We start with a nanobody that sits with its long CDR3 loop laid across the FKBP-type PPIase domain of trigger factor 2 from Desulfitobacterium hafniense.

Here is the target: GDTVTVDYDCELDGTKFEPVVDYKALLDDSSDTMGFEGQLEGAQKGDILDIKKVLPHDHPQPQIAGKTACFKVTVKKVERIEIL

And here is the starting binder: EVQLVESGGRLVRTGGSLRLSCAASGYTSSTYSMGWFRQAPGKEREVVAAIRGSGGSTWYADSVKGRFTISRDNAKNTVYLQMNSLKPEDTAVYYCARILAGAVGNPSLPIVDYWGQGTQVTVSS

This is the structural model for those sequences.
């Protein structure tokens, strides 16, 4: 699978989270197309994506359970990884 | 289908040591921040230790600093928690978690999207 290098910011219900810079996401053929990595499928350098992640309703942190975390993702690089 | 499977929890005596393991599948754990959390009876689940995907930096709660060590083995896609000098207060179910983001100004409120089933650690007097 390809490696996608991204920066992302996250907000949840008005709370801002620490930005992540140069995060390398590994894309695979997982059936989890609703996951963070799955939503990067087909991304190209320069893309700006809005990715949403719905947190479980039974999440043990009640302040965020059932809420939607919103990620603004900037795609910086797409690399093919050779597997020997 | 992300899965996190904890193992290694058992009964130990005060002062003892124990190593917990968390096997990850469905993603490469070295690309994400990972954490260990615990939940004692009647208490909220709390973050104990975390390790960043980028750079591998670690964080520990004050209650365990100097006694617990988080680490990972990329070849096995596994995260560990080495627990030394165990106290009865460490008795809890320990959970492995994938961390997407940490909140600004509140390091104890990470966004977790996947949890393991938990492994019981019991420390006897």
């Amino acid at each position: 699978g390809d490696t996608v290098t991204v920066d992302y910011d996250c907000e949840l219900d008005g709370t801002k989270f620490e930005p992540v810079v140069d995060y390398k996401a590994l894309l695979d053929d997982s059936s989890d197309t609703m996951g963070f990595e799955g939503q990067l499928e087909g991304a190209q350098k320069g893309d700006i994506l809005d990715i949403k992640k719905v947190l479980p309703h039974d999440h043990p942190q009640p302040q965020i359970a059932g809420k939607t975390a919103c990620f603004k993702v900037t795609v910086k690089k797409v690399e093919r990884i050779e597997i020997l | 289908e992300v899965q996190l499977v904890e193992s290694g929890g058992r009964l130990v005596r005060t002062g003892g040591s124990l190593r917990l393991s968390c096997a990850a599948s469905g993603y490469t754990s070295s690309t994400y921040s990972m954490g260990w959390f615990r939940q004692a009876p009647g208490k909220e689940r709390e973050v104990v230790a975390a390790i960043r995907g980028s750079g591998g930096s670690t964080w520990y709660a004050d209650s365990v600093k100097g006694r617990f060590t988080i680490s990972r083995d990329n070849a096995k896609n596994t995260v560990y928690l080495q627990m030394n000098s165990l106290k009865p207060e460490d008795t809890a179910v320990y959970y492995c978690a994938r961390i997407l983001a940490g909140a600004v100004g509140n390091p104890s409120l990470p966004i977790v999207d996947y949890w393991g089933q938990g492994t019981q650690v019991t420390v006897s007097s």

Numbering runs sequentially along each chain, not by an antibody scheme. CDR3 touches target Phe17 and Phe71 and follows the target loop from His59 to Gln63. CDR1 rests on target Tyr23, while binder Arg52 and Arg98 form salt bridges with target Glu18 and Glu37. Every interface here is a model, and every effect on binding is predicted from those models, not measured. Each mutant is built on and compared with the best design so far, which we call the baseline.

We begin in CDR3 with p.Ile111Thr, which is expected to be a weaker binder. The isoleucine lies against target Leu12, Phe17 and Leu55, whereas the mutant cannot be placed reliably. Threonine is probably too small and polar for this greasy patch.

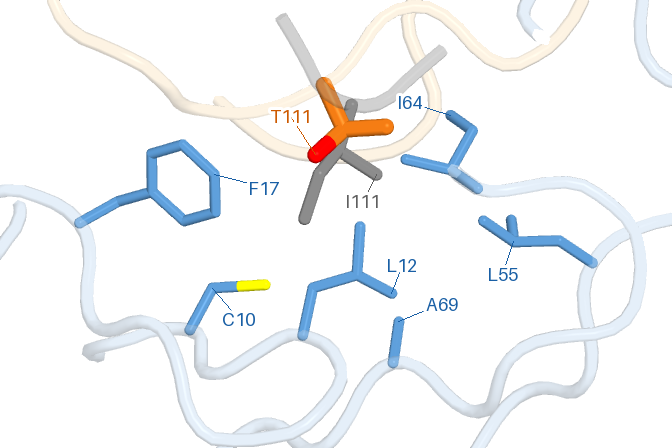
Here is p.Ile111Thr, with the old side chain gray, the new one orange, and target residues including Leu12, Phe17 and Leu55 blue. These views use one predicted model apiece and draw its polar contacts as dashes; the text follows the consensus of the predictions, so the two can differ.

In CDR1, p.Tyr32Phe leaves the prediction about level. The ring still touches target Tyr23, and its hydrogen bond to target Glu37 gives way to simple packing. The hydroxyl seems dispensable, but the baseline stays.

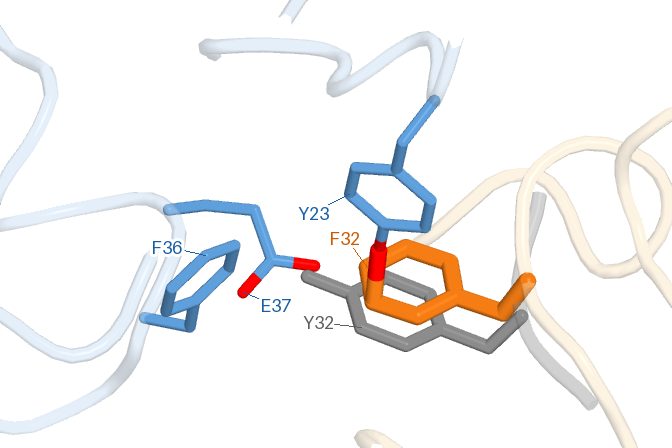
We see p.Tyr32Phe beside target Tyr23, Phe36 and Glu37.

Back in CDR3, the predicted effect of p.Leu109Phe is neutral. Leucine touches target Gln63, and the larger ring also reaches Thr15, Phe17 and Ile64. Touching more residues need not mean a better fit, and we keep leucine.

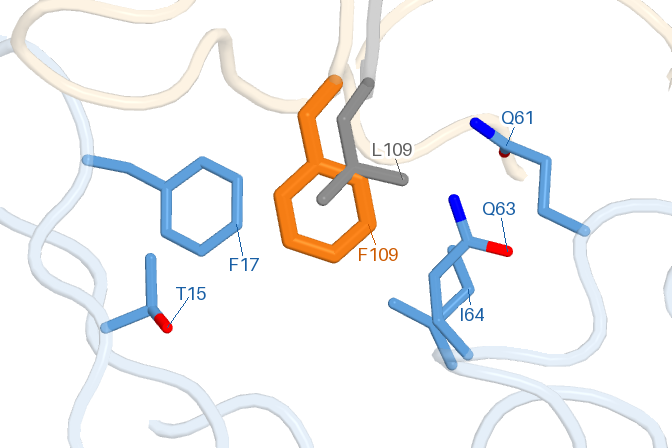
This is p.Leu109Phe among target Thr15, Phe17, Gln63 and Ile64.

The CDR3 pair p.Ser108Glu and p.Pro110Gln is superior by the score and becomes the baseline. Position 108, previously without a steady contact, gains a backbone hydrogen bond to target Gln61, and position 110 keeps its own. The added bond may outweigh contacts lost at target His59, but we cannot credit either edit alone.

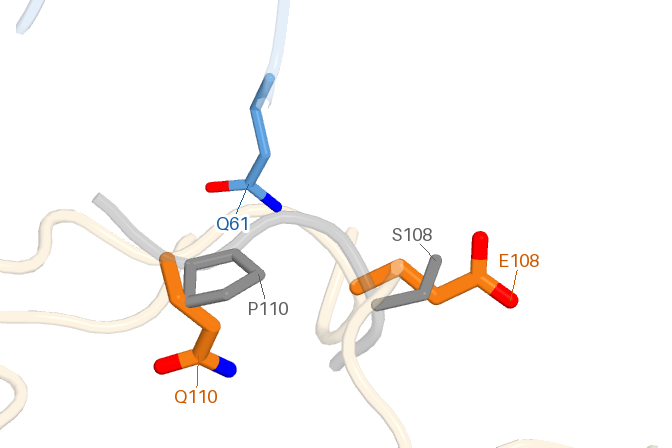
Both p.Ser108Glu and p.Pro110Gln appear with target Gln61.

For p.Gly102Ala, also in CDR3, the predicted effect is positive, and we carry it forward. The main-chain hydrogen bond with target Glu18 is unchanged, so contacts do not explain the gain. Perhaps replacing flexible glycine steadies the loop.

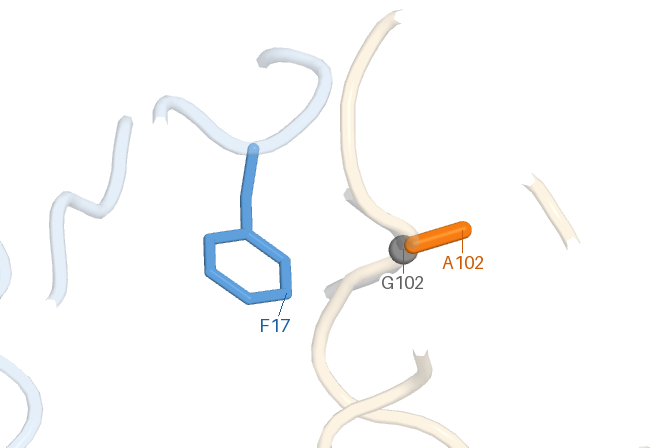
Here p.Gly102Ala sits near target Phe17.

Next door, p.Ala101Leu is inferior by the score. Alanine touches target Phe17, and leucine adds Tyr8, Cys10 and Phe71. However, binder Arg98 loses its salt bridge to target Glu37, suggesting that the extra bulk shifts the loop.

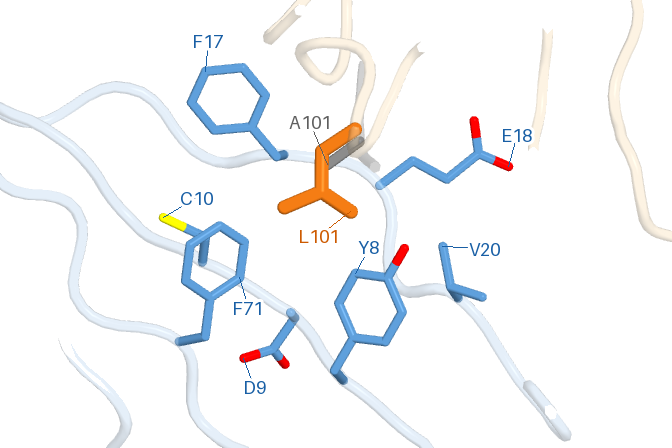
Target Tyr8, Cys10, Phe17 and Phe71 surround p.Ala101Leu.

With p.Leu100Asp in CDR3, we expect a far weaker binder. Leucine rests on target Phe71 and makes a backbone hydrogen bond to target Tyr8; with aspartate, no dependable binding arrangement emerges. Burying a charge among aromatic rings is probably costly.

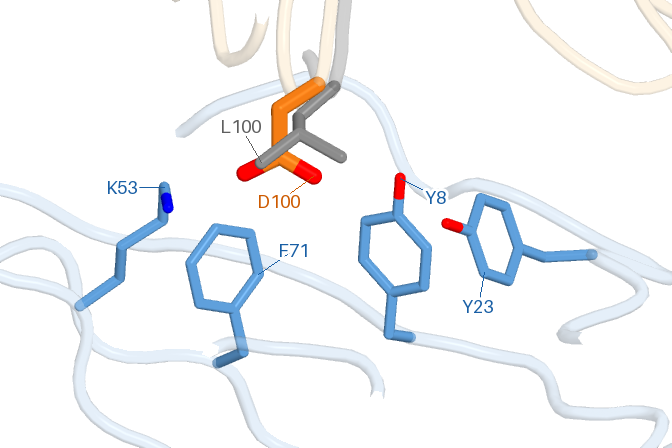
The p.Leu100Asp mutant is overlaid on the earlier design's pose, by target Tyr8, Tyr23, Lys53 and Phe71.

Combining p.Val104Arg and p.Gln110Pro in CDR3 has a strongly negative predicted effect. Valine lies along target Lys16, Phe17 and Glu18, while glutamine only grazes the target loop around Gln61. The mutant's placement is uncertain. Since the starting design accommodates Pro110, arginine is the likelier cause, though it is not tested alone.

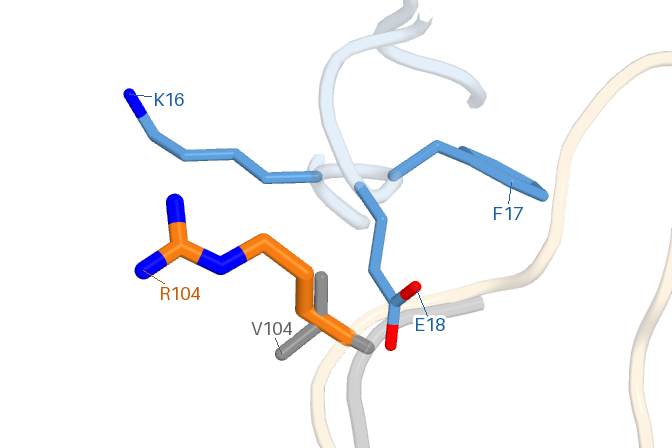
This view shows p.Val104Arg with target Lys16, Phe17 and Glu18.

The CDR3 mutant p.Ala103Phe is expected to be a weaker binder. The ring keeps alanine's contact with target Phe17 and adds Thr15, but binder Val104 and Leu109 lose packing on target Lys16 and Phe17, respectively. It may be crowding its neighbours.

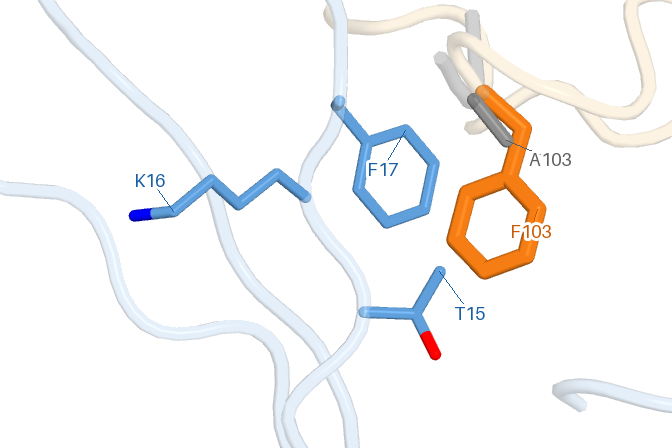
We see p.Ala103Phe next to target Thr15, Lys16 and Phe17.

Reversing a CDR3 charge with p.Glu108Lys makes little predicted difference, so glutamate stays. Both residues make the backbone hydrogen bond to target Gln61, which suggests that the main chain matters more here than the charge.

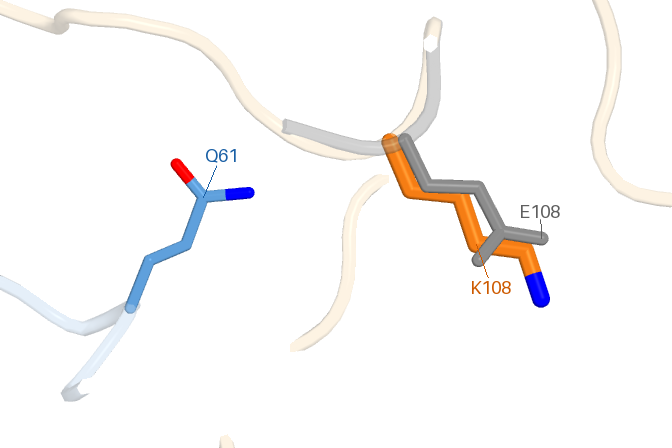
Target Gln61 is drawn beside p.Glu108Lys.

Together, the CDR3 edits p.Leu100His and p.Asp113Thr are far inferior by the score. Removing aspartate might ease repulsion from target Glu37, but histidine puts a polar ring where leucine meets target Phe71, and the model finds no convincing fit. Losing leucine is a plausible cause, although the two effects cannot be separated.

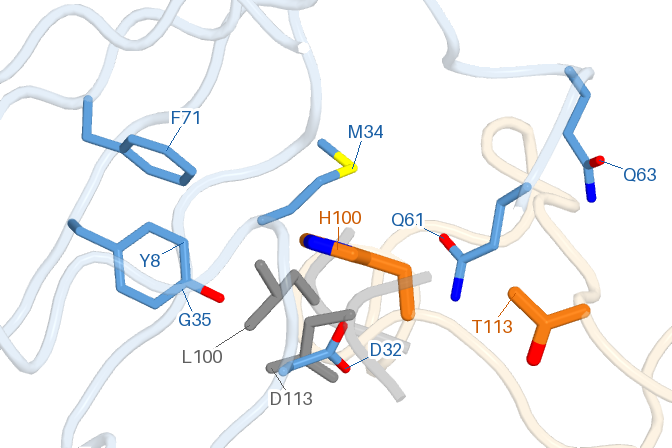
Here are p.Leu100His and p.Asp113Thr, with target residues including Tyr8, Met34 and Phe71.

For p.Leu100Tyr, the predicted effect is negative. Tyrosine preserves the bond to target Tyr8 and the contact with Phe71, and adds packing on Tyr8 and Phe36. Yet the salt bridge from binder Arg98 to target Glu37 disappears, so the ring may fit only by displacing the loop.

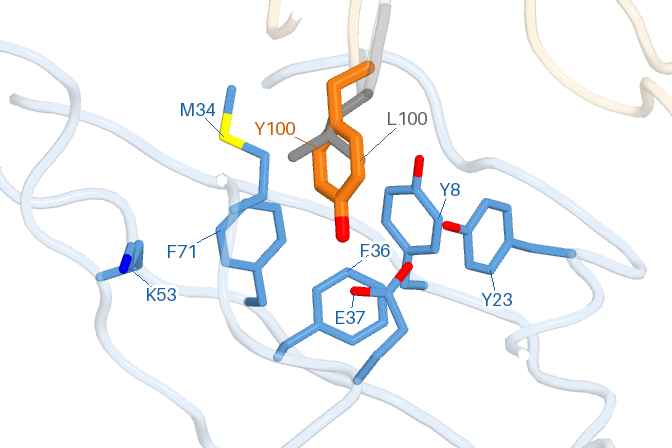
This is p.Leu100Tyr among target Tyr8, Phe36, Glu37 and Phe71.

The CDR3 mutant carrying p.Ala101Tyr and p.Leu109Gln is expected to be a much weaker binder. Both original residues touch target Phe17, with leucine also reaching Gln63 and Ile64, and the mutant has no trustworthy placement. Bulk at 101, polarity at 109, or both could be responsible.

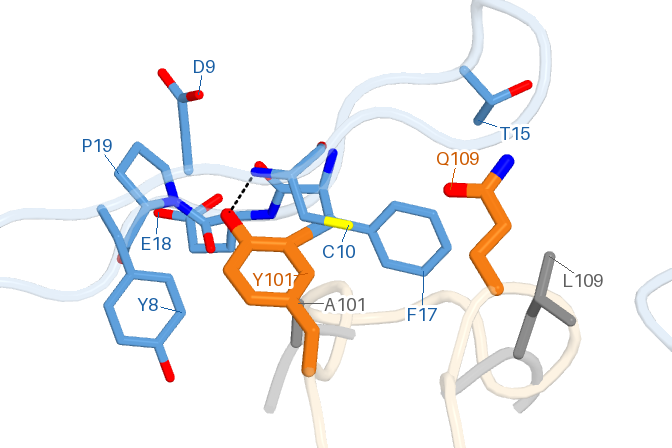
Both p.Ala101Tyr and p.Leu109Gln are shown, with target Tyr8, Cys10, Thr15 and Phe17.

Returning to position 102, p.Ala102Phe is superior by the score and joins the baseline. The main-chain bond with target Glu18 persists, and the ring now lies against that residue. Binder Ser29 also gains a hydrogen bond to the backbone of target Lys24. These gains plausibly outweigh packing lost at target Phe17 and Pro62.

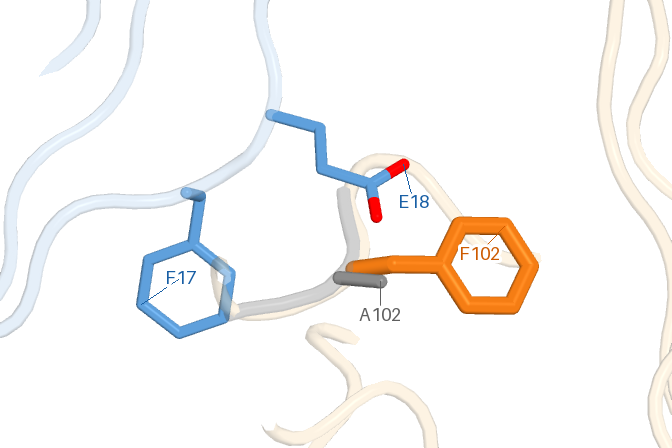
Here p.Ala102Phe lies by target Phe17 and Glu18.

With p.Val104Thr, predicted binding is essentially unchanged, and valine stays. Threonine keeps the main-chain bond with target Lys16 and trades valine's packing for hydrogen bonds to the backbone of target Lys16 and Glu18. For two similarly shaped residues, it looks like an even exchange.

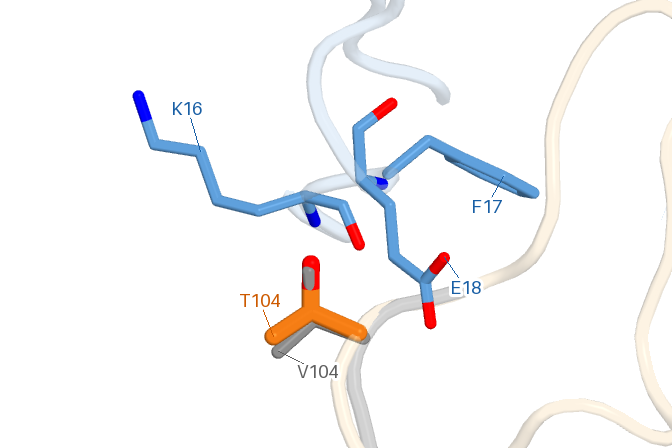
Target Lys16, Phe17 and Glu18 accompany p.Val104Thr.

Further along CDR3, p.Val112Ile is expected to be a stronger binder, and we adopt it. Valine only brushes target Leu55 and His59. Isoleucine settles against target His59 and Pro60 and makes a backbone hydrogen bond to His59. In the binder framework, Arg45 gains bonds to the backbone of target Asp58 and His59, so the extra carbon may help seat this whole edge.

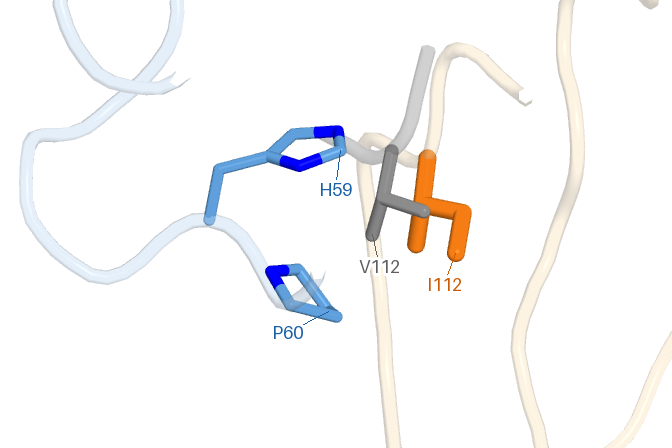
We see p.Val112Ile with target His59 and Pro60.

At the same position, p.Ile112Pro has a negative predicted effect. Proline still touches target His59 but loses the backbone bond and the Pro60 contact, and binder Arg45 loses its new bonds too. Proline's rigid ring and missing amide hydrogen are likely reasons.

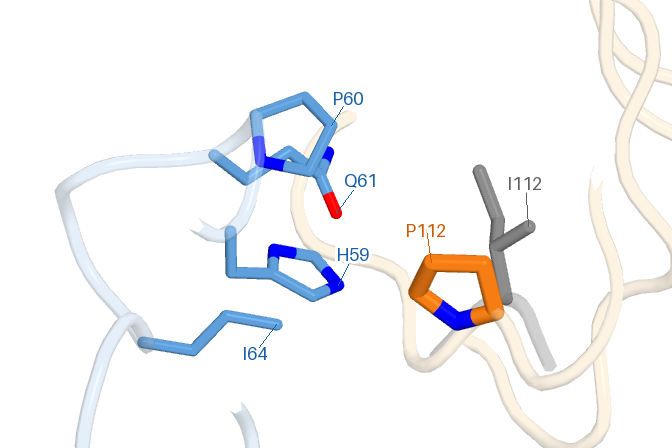
This is p.Ile112Pro near target His59, Pro60, Gln61 and Ile64.

The best design therefore carries p.Gly102Phe, p.Ser108Glu, p.Pro110Gln and p.Val112Ile. Its interface is modelled with confidence, and it is expected to be a far stronger binder than the start.

Here is its sequence: EVQLVESGGRLVRTGGSLRLSCAASGYTSSTYSMGWFRQAPGKEREVVAAIRGSGGSTWYADSVKGRFTISRDNAKNTVYLQMNSLKPEDTAVYYCARILAFAVGNPELQIIDYWGQGTQVTVSS

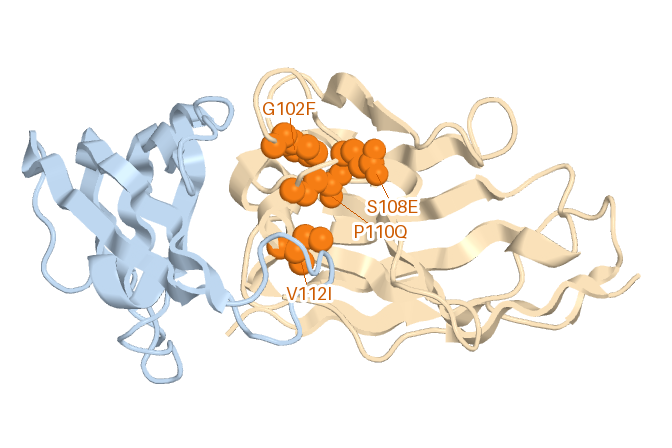
The whole final complex shows the target in pale blue, the binder in pale orange, and the changed side chains as orange spheres.

So what does this target want? The predictions favor a hydrophobic CDR3 matched in size to the surface around target Phe17 and Phe71: leucine at binder position 100, isoleucine at 111, and small alanines at 101 and 103. Position 102 has room for an aromatic ring, while 104 takes a compact valine or threonine. Along the target loop from His59 to Gln63, they favor isoleucine at binder position 112, leucine or phenylalanine at 109, and backbone hydrogen bonds from 108 and 110, with either charge tolerated at 108.

They argue against charge at 100, a small polar residue at 111, proline at 112, and added bulk at 100, 101 or 103. Extra contacts appear to be a poor bargain when they cost the salt bridge between binder Arg98 and target Glu37.